Nanobody design against a DUF1858 domain-containing protein

This site asks a binder to cover exposed hydrophobic side chains while also accommodating the charged and polar groups among them. One part is helical, with isoleucine, proline, valine and methionine set among acids, lysines and glutamines. The other is a loop that offers both nonpolar side chains and backbone hydrogen-bonding groups. The target is a DUF1858 domain-containing protein from Acidobacteriota, and the sequence may be a single domain of it. Every structure here is computed, and every statement about binding is deduced from those models, without any measurement.

Target sequence: MVQIKPEDLVEDVIQKYPQTVKIFMDFDFPCLICGEPVWGTIKENADRSGVTGDKFDKMMEALNKAVENE

Starting nanobody: QVQLVESGGGPVEAGGSLRLSCAASGRTDSIMLFAWFRQAPGKEREFLSVLNWRRGNQSIADSVKGRFTMSRDPAKITVYLQMNGLKPEDTAVYYCAAIRTLYSSDGGRRLLYADWGQGTQVTVSS

Predicted starting complex, target first:
Amino acid sequence: MVQIKPEDLVEDVIQKYPQTVKIFMDFDFPCLICGEPVWGTIKENADRSGVTGDKFDKMMEALNKAVENE
Amino acid sequence: QVQLVESGGGPVEAGGSLRLSCAASGRTDSIMLFAWFRQAPGKEREFLSVLNWRRGNQSIADSVKGRFTMSRDPAKITVYLQMNGLKPEDTAVYYCAAIRTLYSSDGGRRLLYADWGQGTQVTVSS
């Protein structure tokens, strides 16, 4: 079952699944730790950050792999 | 704003242990997550661990899993990093971060913001 979807809010995902923080960082997703506000869905943030196409698919796979036993 | 103060660093021999502390003050009611990072000379800051403040569940980076663990003391608004089996390659400045939520004025949208401590030096001799 897919537990993380592109329309999920980033803050909800990292709150529920802290292990996703590292994955977002590994894919150069919006910098959660850069001192600027982060908001919106995974898809919205990926689009703003140029995480598109195959890279986006691989990030979503990594996120769901990290939480598959939750 | 949140102020974070790390402590507990210092010199230690290889194989030894240290417990780092990160005490939070200020607007701490908005803190969602605490995280530990480290930065060795000439390298980018490395993620080590993250803890959900309210629930206590955590995630530890694979590179240190089995050796490092986080814990918390809600009464002191403090998180800890227990570091065992230390190696010379663990030498770095260790940083605590707090990820907070804020509500935007334009529709109830939640925003994330990170505050950082000043760091504490850990030096592991061979």

Numbering runs sequentially along each chain, not by an antibody scheme. In the starting model, the nanobody's CDR1 and CDR2 lie on the helical part, around target Ile14, Gln15, Pro18 and Val21. Its framework Phe37 and Phe47 meet target Met25, while CDR3 spans target Glu11 and the loop from Pro37 to Trp39. All swaps are in the nanobody. Each mutant is made from and compared with the reference, the best design so far, which at first is the starting nanobody.

Mutant 1. Leu33 to His, in CDR1, is predicted to bind more weakly. The leucine packs against target Ile14, whereas the histidine version yields no reliable model of the complex. A polar ring is plausibly a poor partner for that aliphatic side chain, though there is no trustworthy pose to confirm it.

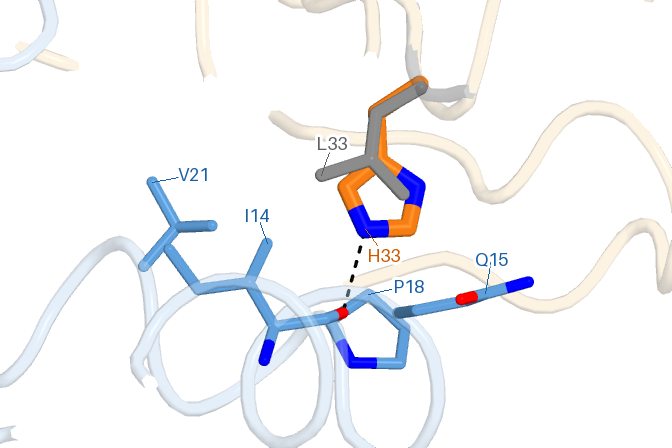
Leu33 to His near target Ile14, Gln15, Pro18 and Val21, with the old side chain in gray, the new one in orange and target residues in blue. The close-ups each come from a single predicted structure, whose polar contacts are dashed; a bond that most other predictions lack is treated as absent in the text.

Mutant 2. With Ser59 to Arg in CDR2 and Leu111 to Tyr in CDR3, the nanobody is predicted to bind more weakly. Arg59 gives up the serine's packing on target Pro18 but adds a hydrogen bond to target Gln19 and a salt bridge to target Glu70. Tyr111 rests on target Pro37 and Trp39, as the leucine does. Exposed polar contacts may gain little over contact with water, but the loss cannot be assigned to either swap.

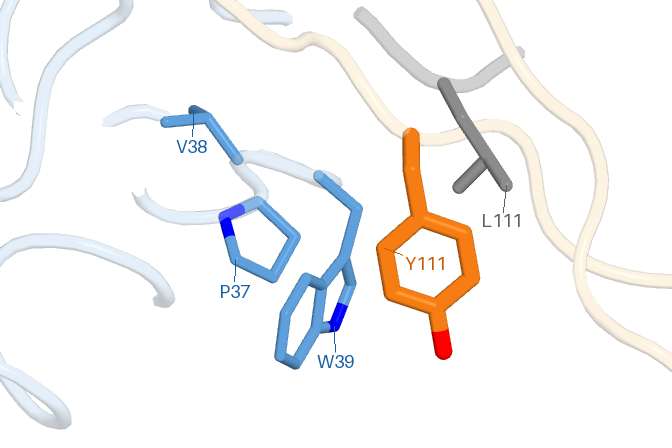
Leu111 to Tyr beside target Pro37, Val38 and Trp39.

Mutant 3. Leu33 to Ala gives a design predicted to bind more weakly. Again the complex cannot be modelled with confidence. Alanine is nonpolar but short, so this result and the histidine together suggest that the position needs both the reach and the aliphatic character of leucine to cover target Ile14.

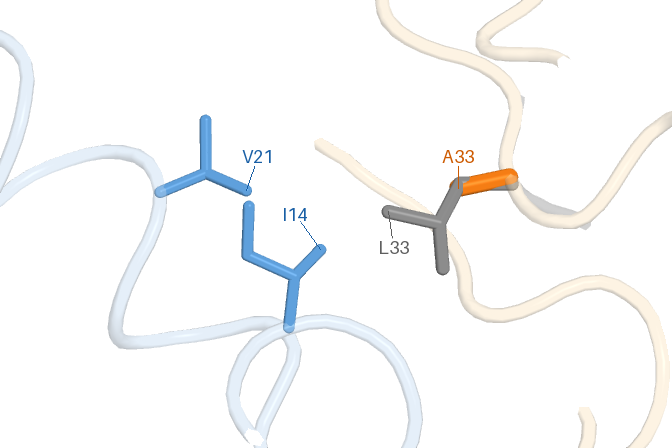
Leu33 to Ala, shown with target Ile14 and Val21.

Mutant 4. Asn57 to Tyr in CDR2 comes with Arg109 to Trp in CDR3, and the pair is predicted to bind more weakly. Tyr57 keeps the asparagine's contact with target Pro18. Arg109 lies against target Trp39, but the tryptophan replacing it finds no lasting partner. Losing that contact, perhaps a favorable pairing of cation and aromatic ring, could be the cost, although the tyrosine may contribute.

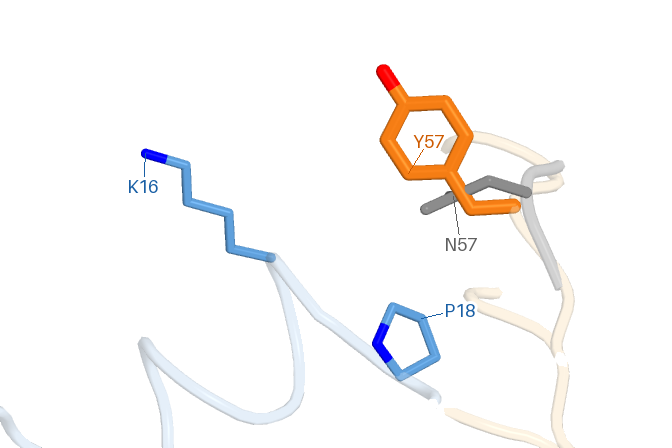
Asn57 to Tyr near target Lys16 and Pro18.

Mutant 5. Ala114 to Ser, in CDR3, is predicted to bind more tightly. The alanine only grazes target Leu32 and Ile33, while the serine settles against that isoleucine. A slightly larger side chain may fit this edge of the target loop more closely, though the modest change in contact leaves the reason uncertain. Ser114 is carried forward in the new reference.

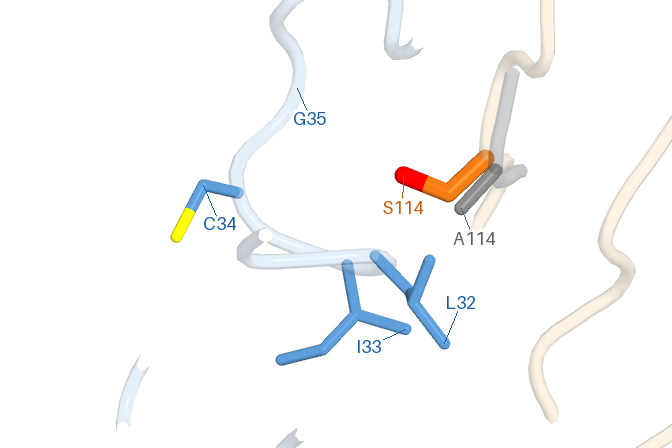
Ala114 to Ser beside target Leu32, Ile33, Cys34 and Gly35.

Mutant 6. Combining Thr101 to Pro with Leu111 to Arg, both in CDR3, makes a nanobody predicted to bind more weakly. The threonine's contact with target Glu11 disappears, while Arg111 still lies on target Pro37 and Trp39. A new salt bridge from nanobody Arg109 to target Glu44 does not rescue the design. Proline may distort CDR3, or a charge may suit the two target rings poorly; this mutant cannot separate those explanations.

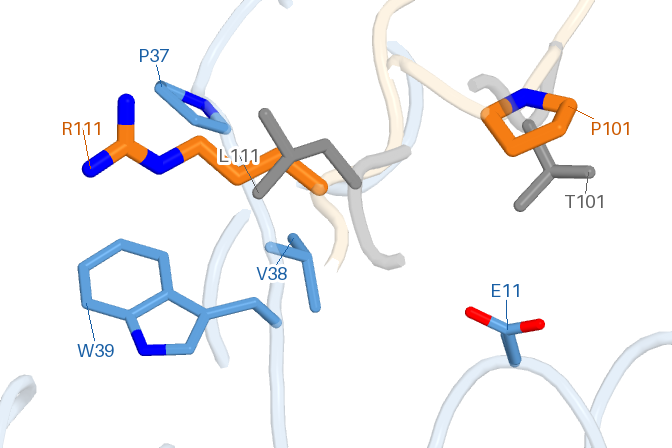
Thr101 to Pro and Leu111 to Arg, with target Glu11, Pro37, Val38 and Trp39.

Mutant 7. The CDR3 swaps Arg110 to Asn and Ser114 to Glu are together predicted to bind more weakly. Asn110 replaces the salt bridge to target Glu11 with a neutral hydrogen bond. Glu114 packs on target Leu32 and Ile33 and hydrogen-bonds to the backbone of target Ile33 and Cys34. Nanobody Arg109 leaves target Trp39 and pairs with target Glu44. Giving up the charge pair at Glu11 and placing an acid beside hydrophobic residues are both plausible costs.

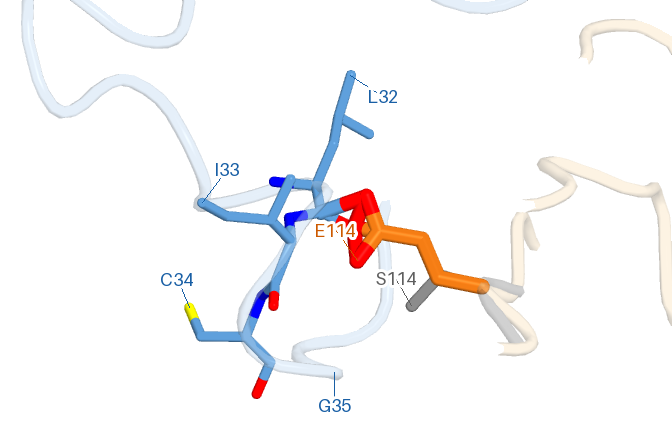
Ser114 to Glu against target Leu32, Ile33, Cys34 and Gly35.

Mutant 8. Ser114 to Trp is predicted to bind more weakly. The indole keeps the contact with target Ile33 and adds packing on target Leu32 and a hydrogen bond to its backbone. Elsewhere, however, Val50 in CDR2 loses contact with target Val21. The bulky ring may make room for itself by shifting the nanobody on the helical surface.

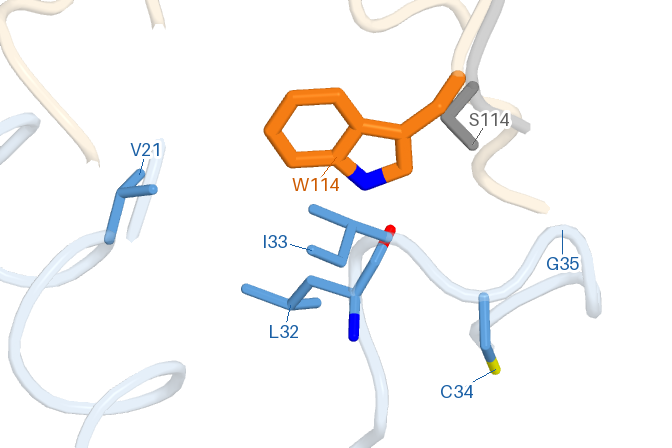
Ser114 to Trp, with target Val21 and the loop from Leu32 to Gly35.

Mutant 9. After Met32 to His in CDR1, the design is predicted to bind more weakly. In the reference, the methionine lies across target Glu11, Ile14 and Gln15. Histidine touches only the glutamine, to which it forms a hydrogen bond. That bond seems a poor exchange for a flexible, nonpolar chain covering target Ile14.

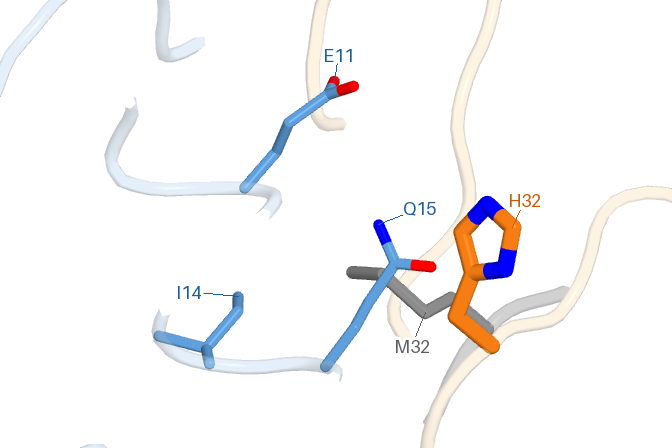
Met32 to His near target Glu11, Ile14 and Gln15.

Mutant 10. Ser114 to Val is predicted to bind about as tightly as the reference. Valine loses the serine's packing on target Ile33 and just brushes target Leu32, while framework Phe47 picks up contact with target Val21. These changes may offset each other. The tie suggests that a hydroxyl is not essential here, and the reference keeps Ser114.

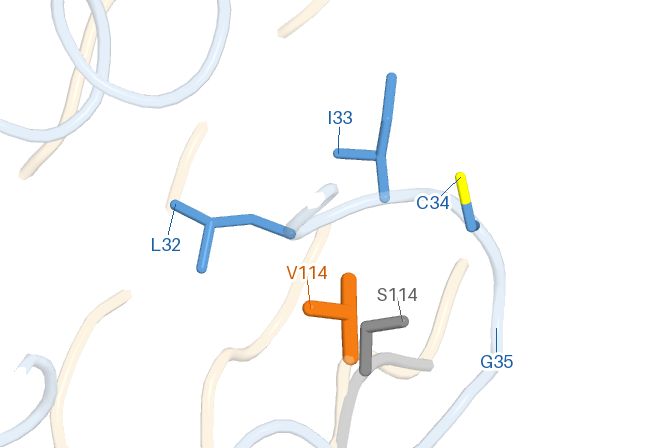
Ser114 to Val beside target Leu32, Ile33, Cys34 and Gly35.

Mutant 11. Leu112 to Phe, in CDR3, leaves the nanobody predicted to bind more weakly. Both residues pack on target Glu11 and Val38 and make a backbone-to-backbone hydrogen bond with that valine. Phenylalanine also reaches target Val10, Ile14 and Leu32, so the contacts alone do not explain the loss. The rigid ring may crowd a space that leucine already fits.

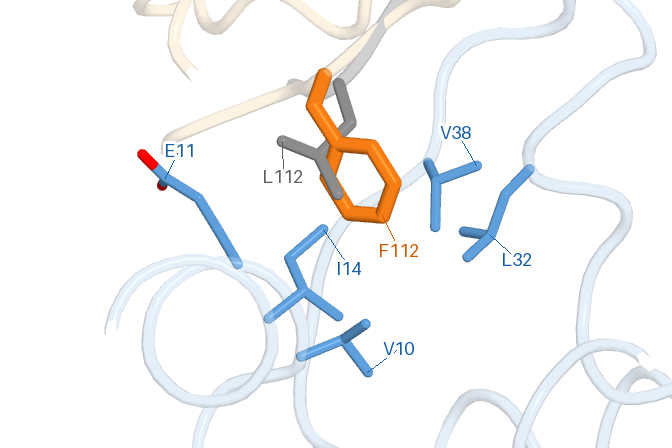
Leu112 to Phe among target Val10, Glu11, Ile14, Leu32 and Val38.

Mutant 12. A design carrying Arg55 to Leu and Ser59 to Thr, both in CDR2, is predicted to bind more weakly. The arginine skims target Gln15 and Lys16, and the leucine makes no consistent contact. Thr59 keeps target Gln19 but loses Pro18. Nanobody Phe47, Val50 and Asn57 also come away from target Met25, Val21 and Pro18 respectively, although nanobody Leu33 gains contact with that proline. The pair appears to loosen packing along the helical surface.

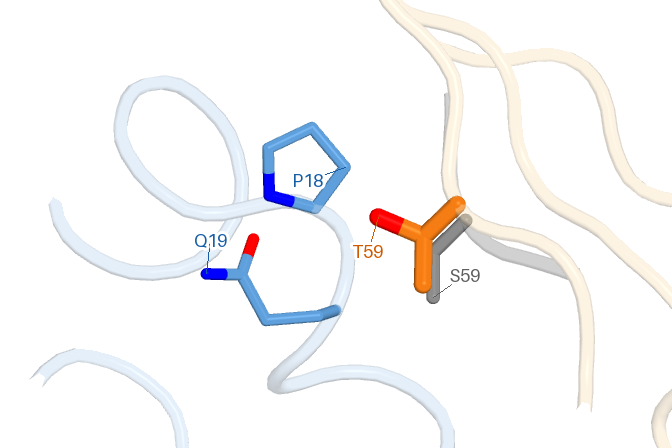
Ser59 to Thr next to target Pro18 and Gln19.

Mutant 13. Met32 to Asp is predicted to bind much more weakly. Like histidine, aspartate hydrogen-bonds to target Gln15 and loses the methionine's contacts with target Glu11 and Ile14. Nanobody Val50 also parts from target Val21. The larger penalty may come from putting a negative charge near the target's acidic Glu11 while removing cover from its isoleucine.

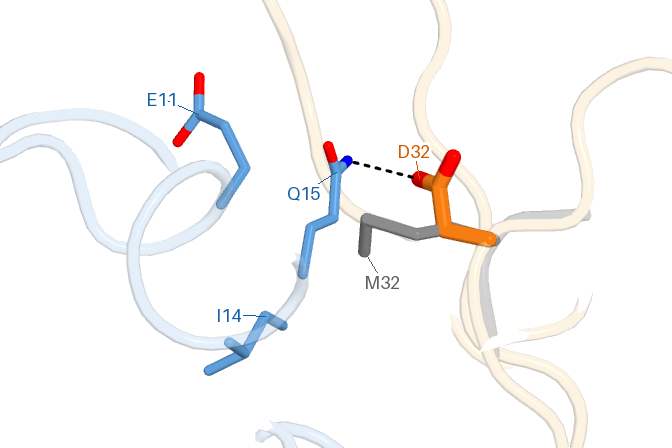
Met32 to Asp, shown with target Glu11, Ile14 and Gln15.

Mutant 14. With Thr101 to Arg and Leu111 to Val in CDR3, the nanobody is predicted to bind more tightly. Where threonine simply touches target Glu11, arginine forms a salt bridge, joining nanobody Arg110 at that acid. Val111 stays on target Pro37 but no longer reaches Trp39. The added charge pairing is an attractive explanation, though neither swap is tested alone. Both join Ser114 in the new reference.

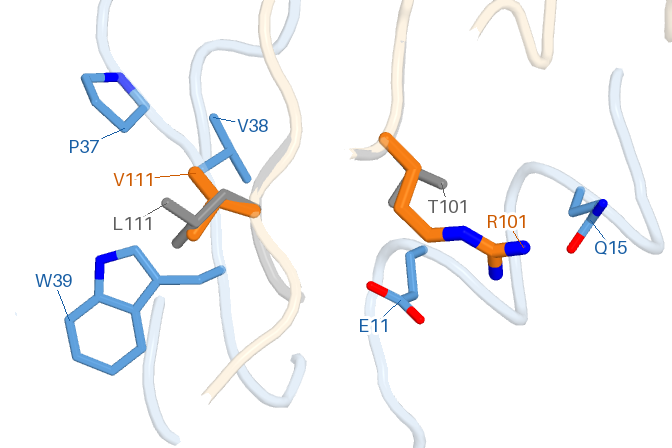
Thr101 to Arg and Leu111 to Val, with target Glu11, Gln15, Pro37, Val38 and Trp39.

Mutant 15. Asn52 to Tyr in CDR2, paired with Tyr113 to His in CDR3, is predicted to bind far more weakly. In the reference, Asn52 hydrogen-bonds to the backbone of target Gln15 and Tyr113 packs on target Pro37. The mutant has no dependable pose. Tyrosine may be too large to take over the asparagine's bond, and histidine may cover the proline less well, but their shares of the loss are unknown.

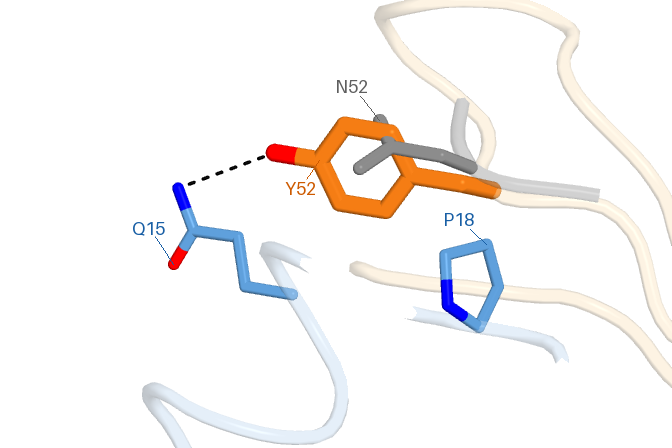
Asn52 to Tyr near target Gln15 and Pro18.

Mutant 16. Arg55 to Lys and Asn57 to Ser, both in CDR2, give a mutant predicted to bind more weakly. Lysine loses the arginine's faint contact with target Lys16, and serine scarcely reaches target Pro18, on which the asparagine packs. Nanobody Val50 loses target Val21, while Ser114 gains a hydrogen bond to the backbone of target Cys34. Even these conservative swaps seem to loosen CDR2 against the target.

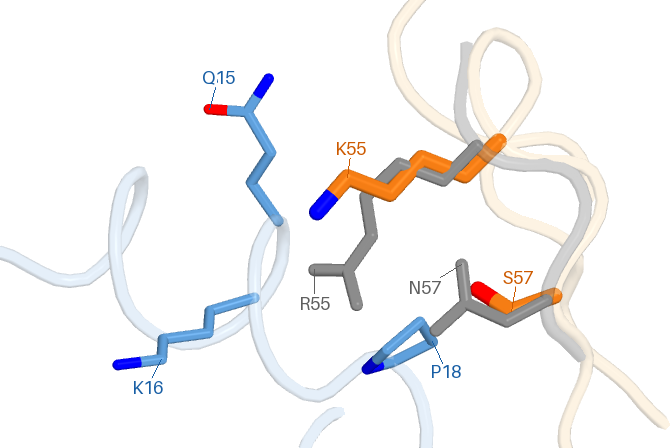
Arg55 to Lys and Asn57 to Ser, with target Gln15, Lys16 and Pro18.

The best design overall is mutant 14, which differs from the start by Thr101 to Arg, Leu111 to Val and Ala114 to Ser. It is predicted to bind much more tightly than the starting nanobody, and its interface is modelled with confidence.

Final nanobody: QVQLVESGGGPVEAGGSLRLSCAASGRTDSIMLFAWFRQAPGKEREFLSVLNWRRGNQSIADSVKGRFTMSRDPAKITVYLQMNGLKPEDTAVYYCAAIRRLYSSDGGRRVLYSDWGQGTQVTVSS

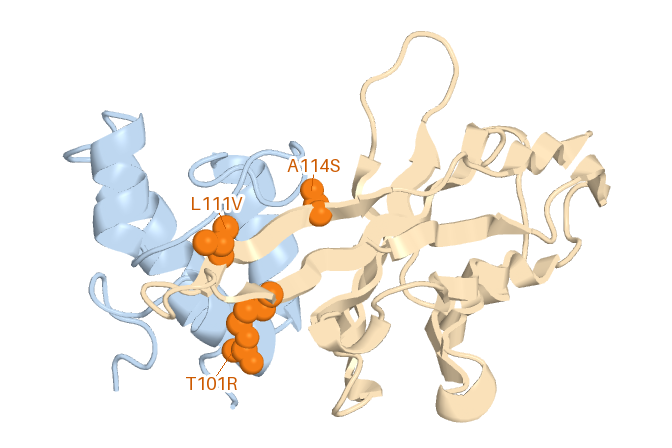
The whole final complex, with the target in pale blue, the nanobody in pale orange and the side chains that differ from the start as orange spheres.

On the helical part of the site, the predictions favor nonpolar cover for target Ile14 from nanobody Met32 and Leu33. The best design also keeps Val50 on target Pro18 and Val21, and framework Phe37 and Phe47 on target Met25. Small polar residues complete CDR2's contacts, with Asn52 bonding to the backbone of target Gln15, Asn57 on target Pro18 and Ser59 on target Gln19. At target Glu11 the models favor positive charge, supplied by Arg101 and Arg110, although the evidence for each comes from paired swaps.

Along the target loop, the favored design has leucine at nanobody position 112, packing on and backbone-bonded to target Val38, with Val111 and Tyr113 on target Pro37. Position 114 does best with a compact residue, serine or valine. In the final model Ser114 hydrogen-bonds to the backbone of target Gly35, and both it and framework Trp116 pack on target Ile33. The predictions argue against polar or short replacements at nanobody positions 32 and 33, above all an acid at 32, and against large rings at 112 and 114. They also discourage swaps that add local contacts while pulling the nanobody away from target Pro18 and Val21.